The starting design is a 124-residue nanobody against a Caulobacter protein of the polyketide cyclase/dehydrase and lipid transport family. Every structure and outcome here is a computed prediction, untested by experiment. Numbering runs sequentially along each chain, not by an antibody scheme.

Target: MILETEIDIAAPPTKVWRTLSEFGAYPRWHPHWEIEGVPVQGARLYIRIGSNPEKRMRVRARVIGMAPGEEVAFRSGPFFARSYEYFRLEPSKRGTLLRHTNEITGLAALQFKFKEEYEKLVRIYDFRLEALAKYVTTSTPLKAVARSRPRTRI

Starting design: QVQLVESGGGLVQPGGSLRLSCAASGFTFSNYDMAWFRQAPGKEREGVSWLGSKYDPPTYVDSVKDRFTISRHNANNTVYLQMNMLKPEDTAIYYCAALRIFPDYGVIFVLHYWGQGTQVTVSS

Structure prediction before any mutation:
Amino acid sequence: MILETEIDIAAPPTKVWRTLSEFGAYPRWHPHWEIEGVPVQGARLYIRIGSNPEKRMRVRARVIGMAPGEEVAFRSGPFFARSYEYFRLEPSKRGTLLRHTNEITGLAALQFKFKEEYEKLVRIYDFRLEALAKYVTTSTPLKAVARSRPRTRI
Amino acid sequence: QVQLVESGGGLVQPGGSLRLSCAASGFTFSNYDMAWFRQAPGKEREGVSWLGSKYDPPTYVDSVKDRFTISRHNANNTVYLQMNMLKPEDTAIYYCAALRIFPDYGVIFVLHYWGQGTQVTVSS
Repeated sequence: MILETEIDIAAPPTKVWRTLSEFGAYPRWHPHWEIEGVPVQGARLYIRIGSNPEKRMRVRARVIGMAPGEEVAFRSGPFFARSYEYFRLEPSKRGTLLRHTNEITGLAALQFKFKEEYEKLVRIYDFRLEALAKYVTTSTPLKAVARSRPRTRI
Repeated sequence: QVQLVESGGGLVQPGGSLRLSCAASGFTFSNYDMAWFRQAPGKEREGVSWLGSKYDPPTYVDSVKDRFTISRHNANNTVYLQMNMLKPEDTAIYYCAALRIFPDYGVIFVLHYWGQGTQVTVSS
């Protein structure tokens, strides 16, 4: 099974790439993931996944693609139920076109024969890409907010 | 201490039938999907049938559809594979598997346990 989603982001490709490739910063924008590991081809990762940060499940993954400024890709799951995710970006008239390709194989693919399960996954991926777009287009640094007036208000 | 023990394999003529059983222990059986896999000599292990823990319709690989029937008996912690109209191509070691698949936002986590396998040979 292959599922593709995309979003055109009003931000330069370098900013979008930095956000995708800074694995330690994922909690700042990603609604479901925290990544443990380095952004290097072939690296082993753990992805802590779930909507509640206090109850996330820790999943083994691997970096299977790393082309700076162009692609980052992940593999998870055992030989009979694998997920491959490719995040590819290119310049667009508005800034950056980001494409997410998810290939799901084996027994895991059987779950998505049901339309409702497939549609849930589409909604999750759209939500995730929108969260990235919102983060990169909201350009205000957090330190500017944190330091502006904490003592004058108190 | 998880155990899956397959039984019911053997030698059978083409067109014959066998019933495989898989007895499970050491985990909450009703929470797991049950599956049969097989491995023919010189080939990779392949999925045969899958039965969900929530009474979803069973799934079969196309080559066994309408010939094989998967079922489970939660009271006995047992999963079955009824194999009818057996062909020489069905010759393999058959493995029982207990699975919990977590569809988690583009990544897949699978708790999985395997039996030791039972030989099925279809020959004249």

CDR3 makes most of the contacts, reaching target strand residues such as Trp33, Ile49 and Val59. CDR2 rests against the target helix bearing Leu107, Leu110 and Gln111, while the framework's Phe37, Arg45 and Trp114 cover the target's Phe79–Phe80 loop. This design is the first lead, and each candidate is made from the current lead and compared with it. Swaps always name binder residues.

What happens with Tyr105 to His, Phe109 to Pro and Val110 to Ser, all in CDR3?

Result: The candidate scores below the current lead and has no reliable pose. Tyr105 lay against target His32, Ile49, Gly50 and Ile124, Phe109 against target Met57 and Val59, and Val110 against target Pro78 and Phe80. Losing nonpolar surface at all these sites may be the cost.

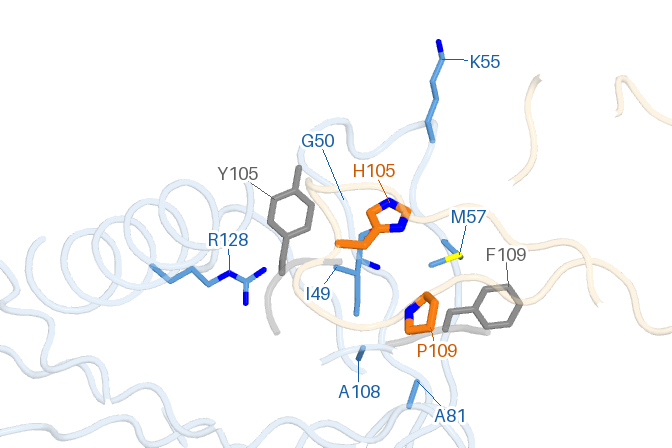
Tyr105 to His and Phe109 to Pro near target Ile49, Gly50 and Met57, with old side chains gray, new ones orange and target residues blue. Here and below, any dashes link polar atoms that lie close in one sampled model; the text counts only contacts that most of the models share.

How do Asp56 to Tyr in CDR2, and Pro103 to Phe and Tyr105 to Phe in CDR3, fare?

Result: They are predicted to boost binding greatly, and this becomes the current lead. Pro103 touched only target Phe112, whereas Phe103 also reaches target Ser83, Ile104 and Leu121. Tyr56 adds contact with target Gln111, and Phe105 keeps target His32 and Gly50. Filling the hydrophobic patch around Phe103 is a plausible explanation, though no swap is tested alone.

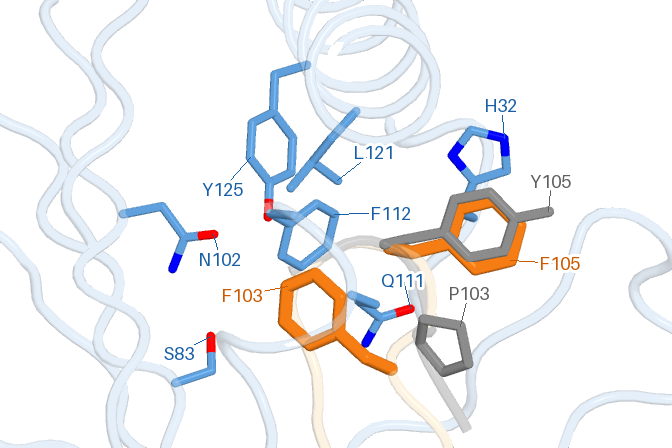
Tyr105 to Phe and Pro103 to Phe, with target His32, Phe112 and Leu121.

What about Ile101 to Leu and Phe103 to Gly in CDR3?

Result: The pair is expected to hurt badly, and no dependable pose emerges. Ile101 rested on target Leu107. Glycine at 103 has no side chain to offer target Ile104, Phe112 and Leu121, and probably loosens the loop too.

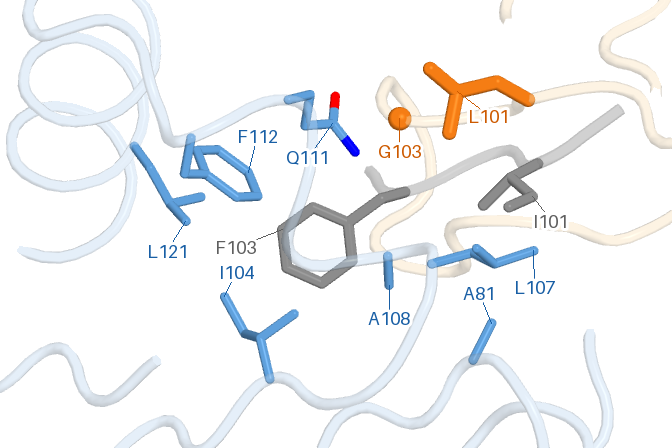
Phe103 to Gly and Ile101 to Leu, overlaid on the lead's pose, with target Leu107, Phe112 and Leu121.

What follows from Thr59 to Ser in CDR2 and Ile101 to Glu in CDR3?

Result: A large drop in affinity is expected, and the pose is uncertain. Thr59 only grazed target Leu110, so the likelier cause is Glu101, which would put a charge against the hydrophobic target Leu107.

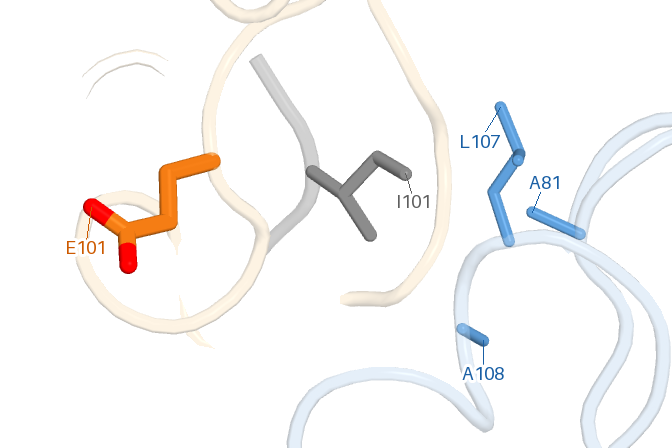
Ile101 to Glu, overlaid on the lead's pose, beside target Leu107 and Ala108.

How does CDR3 respond to Phe103 to Leu and Phe109 to Leu?

Result: These swaps are predicted to diminish binding. Leu103 holds target Ile104, Phe112 and Leu121 but loses target Ser83. Leu109 keeps target Met57 but loses target Val59. Leucine is hydrophobic too, yet seems to lack the ring's reach at one or both sites.

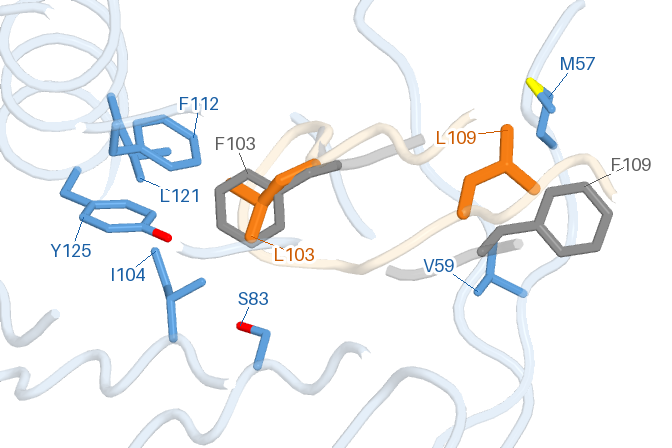
Phe103 to Leu and Phe109 to Leu, with target Met57, Val59 and Phe112.

What do Leu99 to Met, Ile101 to Val and Ile108 to Asp do in CDR3?

Result: The set is predicted to be deleterious. Met99 keeps target Phe80, but the shorter Val101 loses target Leu107. Asp108 leaves the site around target Ser76, Ser83 and Ala108, forming a hydrogen bond to target Trp33 and a salt bridge to target Arg128, close to the like-charged target Glu85. The pose shifts and Phe103 loses much of its patch, which the new polar bonds apparently cannot offset.

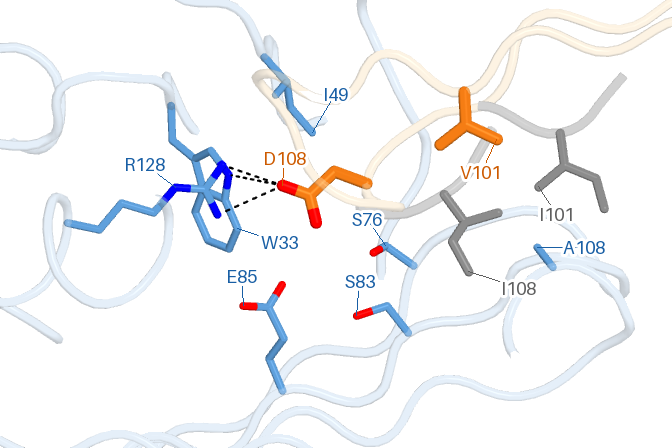
Ile108 to Asp and Ile101 to Val, with target Trp33, Glu85 and Arg128.

What comes of Tyr56 to Ser in CDR2, with Val107 to Leu and Ile108 to Leu in CDR3?

Result: This candidate is expected to enhance affinity and becomes the current lead. Ser56 gives up target Gln111 and just brushes target Lys113. The longer binder Leu107 adds target Ile47 to target Trp33, Ile49 and Val59, suggesting a fuller hydrophobic fit. Leu108 stays in much the same site, without the backbone hydrogen bond to target Ser76, and the backbone of binder Gly106 trades target Ser83 for target Tyr125.

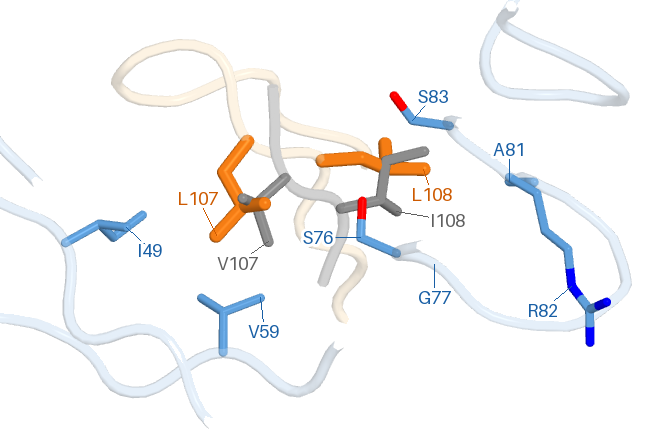
Ile108 to Leu and Val107 to Leu, with target Ile49, Val59 and Ser76.

What is the effect of Leu99 to Phe and Ile101 to Leu in CDR3?

Result: It scores below the current lead. Phe99 adds target Leu107 to its contact with target Phe80, but Leu101 exchanges target Leu107 and Gln111 for target Ala108. Binder Gly106 also loses its bond to target Tyr125. Side-chain shape may matter here as much as hydrophobicity.

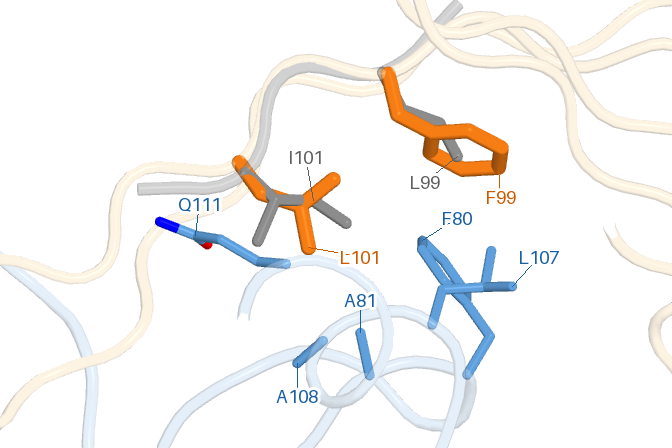
Ile101 to Leu and Leu99 to Phe, with target Phe80, Leu107 and Ala108.

How do Phe105 to Thr, Gly106 to Asp and Leu107 to Trp play out in CDR3?

Result: They are predicted to diminish binding sharply. The pose shifts, and Trp107 leaves the target strands for target Ile104, Phe112 and Leu121, perhaps being too bulky for its old site. Thr105 loses target Ile49 and Gly50, and Asp106 lacks glycine's backbone bond to target Tyr125.

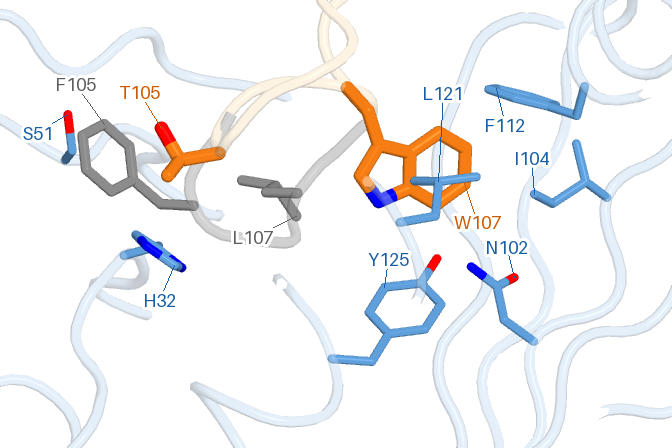
Leu107 to Trp and Phe105 to Thr, with the old binder overlaid on the new pose, near target His32, Ile104 and Phe112.

What about Ser56 to Asp in CDR2 with Leu99 to Asp in CDR3?

Result: The pair is predicted to be strongly deleterious, with no trustworthy pose. The starting design accommodated Asp56, so suspicion falls on Asp99, which replaces a nonpolar partner of target Phe80 with a charge.

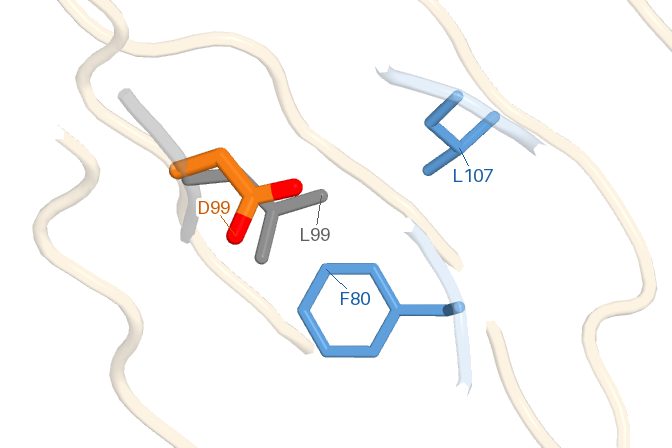
Leu99 to Asp, overlaid on the lead's pose, beside target Phe80 and Leu107.

What happens with Leu99 to Ser and Gly106 to Asn in CDR3?

Result: The candidate scores far below the current lead, and its placement is uncertain. Serine offers target Phe80 little to rest on, and a side chain at 106 may crowd the spot where glycine's backbone bonds to target Tyr125.

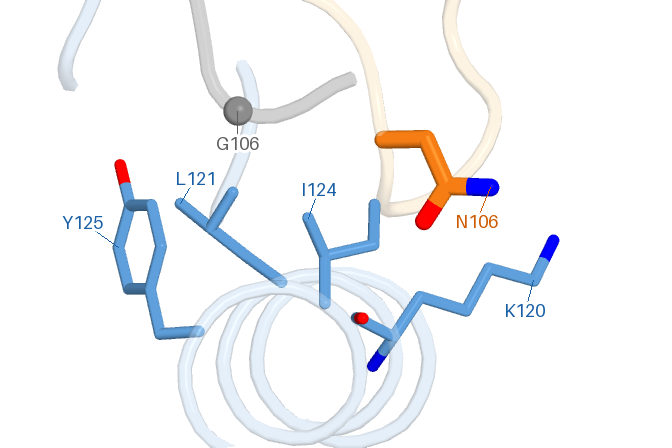
Gly106 to Asn, overlaid on the lead's pose, near target Leu121, Ile124 and Tyr125.

How do Ser56 to Arg in CDR2 and Leu108 to His in CDR3 compare?

Result: They are expected to reduce affinity substantially. Arg56 finds no steady partner. His108 makes backbone hydrogen bonds to target Ser76 and Gly77 but loses target Arg82, while binder Ile101 loses target Gln111 and binder Gly106 loses target Tyr125. A polar ring may suit this site less than leucine does.

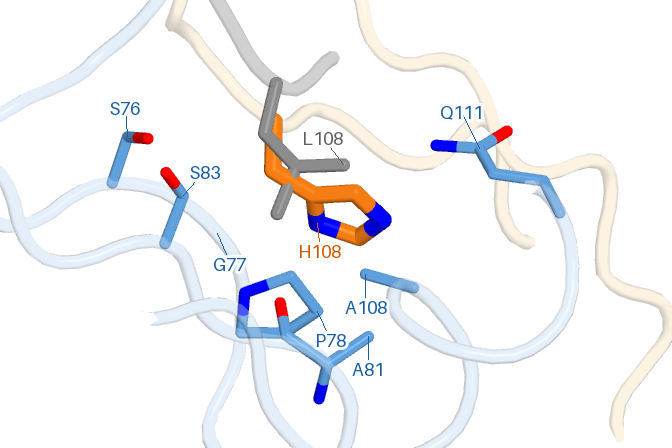
Leu108 to His, with target Ser76, Gly77 and Ser83.

What do Gly52 to Pro and Ser53 to Arg do in CDR2?

Result: They are expected to help, and this becomes the current lead. Neither position steadily touches the target before or after, and binder Leu108 loses target Ser76, so the contacts do not explain the gain. Proline might stiffen CDR2, but that is conjecture.

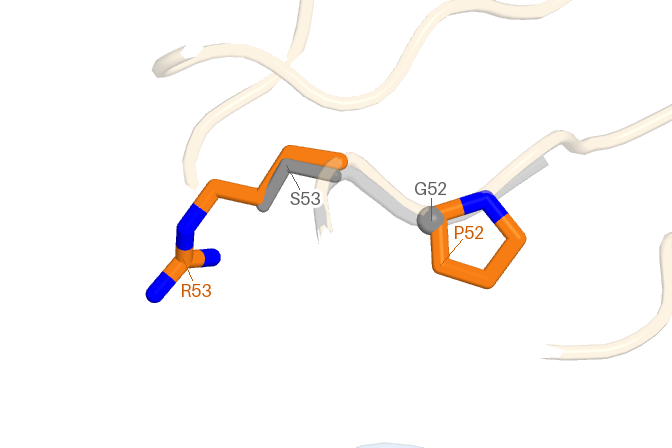
Gly52 to Pro and Ser53 to Arg, with no target residue near enough to draw.

What follows from Ser56 to Asp in CDR2, with Ile101 to Leu and Phe103 to Pro in CDR3?

Result: This set is expected to hurt considerably, and no reliable pose is found. Proline removes the ring that met target Ile104, Phe112 and Leu121, and leucine may fit the target helix less well than Ile101 did. The starting design had both Asp56 and Pro103, so the combination probably matters.

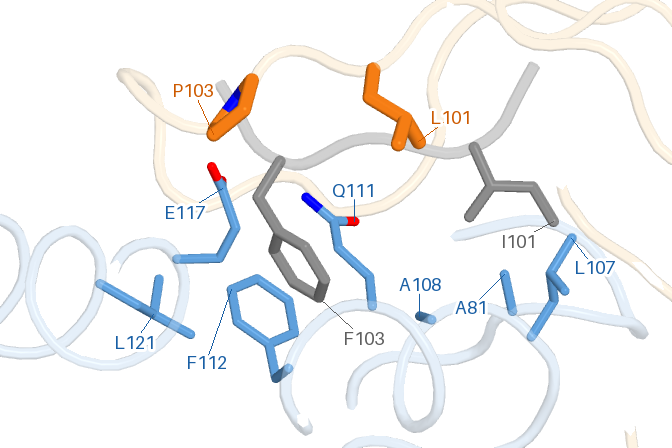
Phe103 to Pro and Ile101 to Leu, overlaid on the lead's pose, with target Leu107, Phe112 and Leu121.

How does CDR3 take Leu99 to Trp, Phe105 to Ile and Gly106 to Lys?

Result: The swaps are predicted to diminish binding severely, leaving the pose unresolved. They alter the partners of target Phe80, His32 and Tyr125, respectively. Added bulk at 99 and 106 and the missing ring at 105 could each contribute.

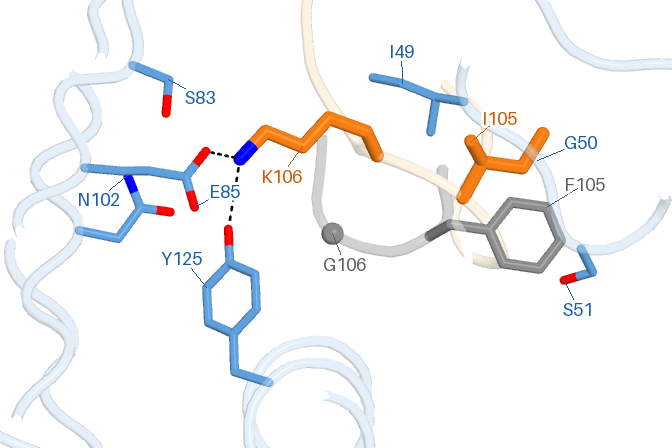
Gly106 to Lys and Phe105 to Ile, overlaid on the lead's pose, with target Ile49, Gly50 and Tyr125.

What is the effect of Ser56 to Leu in CDR2 and Phe105 to Ile in CDR3?

Result: It scores far below the current lead. Leu56 gains target Phe114, while Ile105 keeps target His32 and Ile49 but loses target Gly50. A flat ring may suit that surface better, though such modest changes hardly explain the size of the drop.

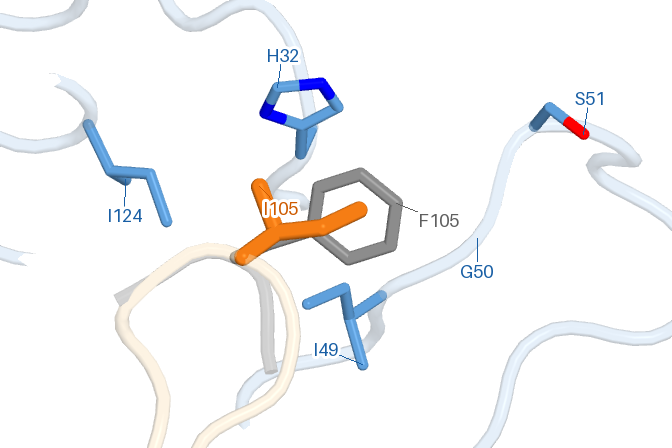
Phe105 to Ile, with target His32, Ile49 and Gly50.

What comes of Ser56 to Thr in CDR2, with Ile101 to Val and Phe105 to Tyr in CDR3?

Result: The candidate is expected to reduce affinity. Thr56 still only skims target Lys113. Tyr105 keeps phenylalanine's contacts and adds a backbone bond to target Trp33. Val101 keeps target Leu107 and makes a backbone bond to target Gln111, but loses target Ala108, and binder Phe109 loses target Met57. The lost packing may outweigh the new bonds.

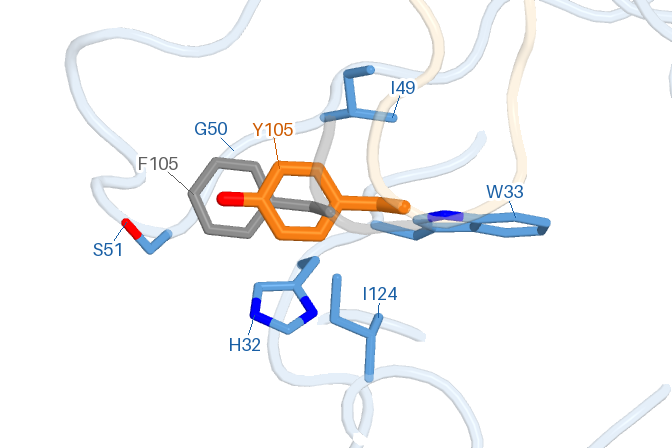
Phe105 to Tyr, with target His32, Trp33 and Gly50.

How do Trp50 to Ile and Ser56 to Asp in CDR2, with Leu108 to Asp in CDR3, fare?

Result: They are predicted to be highly deleterious. The pose shifts, Ile50 loses target Leu110, Asp56 meets target Phe114, and binder Ile101 comes off the target helix. Asp108 again leaves its site and ends up near target Glu85, where like charges probably repel.

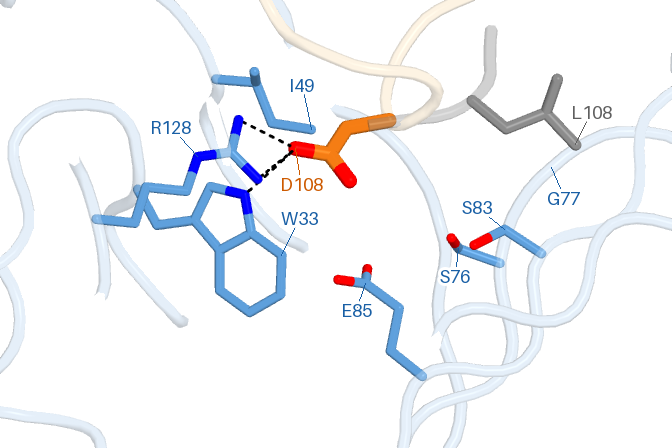
Leu108 to Asp, with target Ile49, Ser83 and Glu85.

The best design overall is the lead that gained Pro52 and Arg53. It also carries Ser56, Phe103, Phe105, Leu107 and Leu108, and it scores far above the start, with a confidently predicted interface.

Final design: QVQLVESGGGLVQPGGSLRLSCAASGFTFSNYDMAWFRQAPGKEREGVSWLPRKYSPPTYVDSVKDRFTISRHNANNTVYLQMNMLKPEDTAIYYCAALRIFFDFGLLFVLHYWGQGTQVTVSS

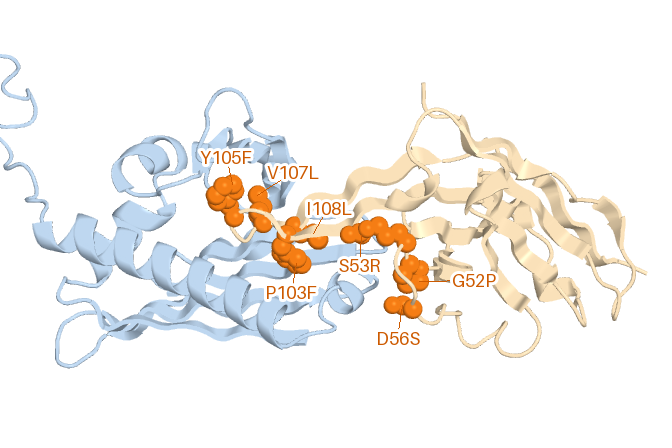
The final complex, with the target pale blue, the binder pale orange and side chains that differ from the start as orange spheres.

The predictions favor a hydrophobic, closely fitted CDR3, although swaps came in groups and single-position preferences remain inferences. Binder Phe103 covers target Ile104, Phe112 and Leu121, and binder Phe105 lies against target His32, Ile49 and Gly50. Binder Leu107 and Phe109 fill the strand surface around target Ile49 and Val59, with binder Leu108 beside target Ser83 and Ala108. Binder Ile101 and Trp50 hold the target helix, while binder Leu99, Val110 and the framework cover target Phe80. Glycine is favored at binder 106, and serine suffices at binder 56.

The predictions argue against acidic side chains at binder positions 99, 101 and 108, against losing the rings at 103, 105 and 109, and against extra bulk at 99 and 106 or tryptophan at 107. They also warn against trading hydrophobic fit for new hydrogen bonds or a salt bridge.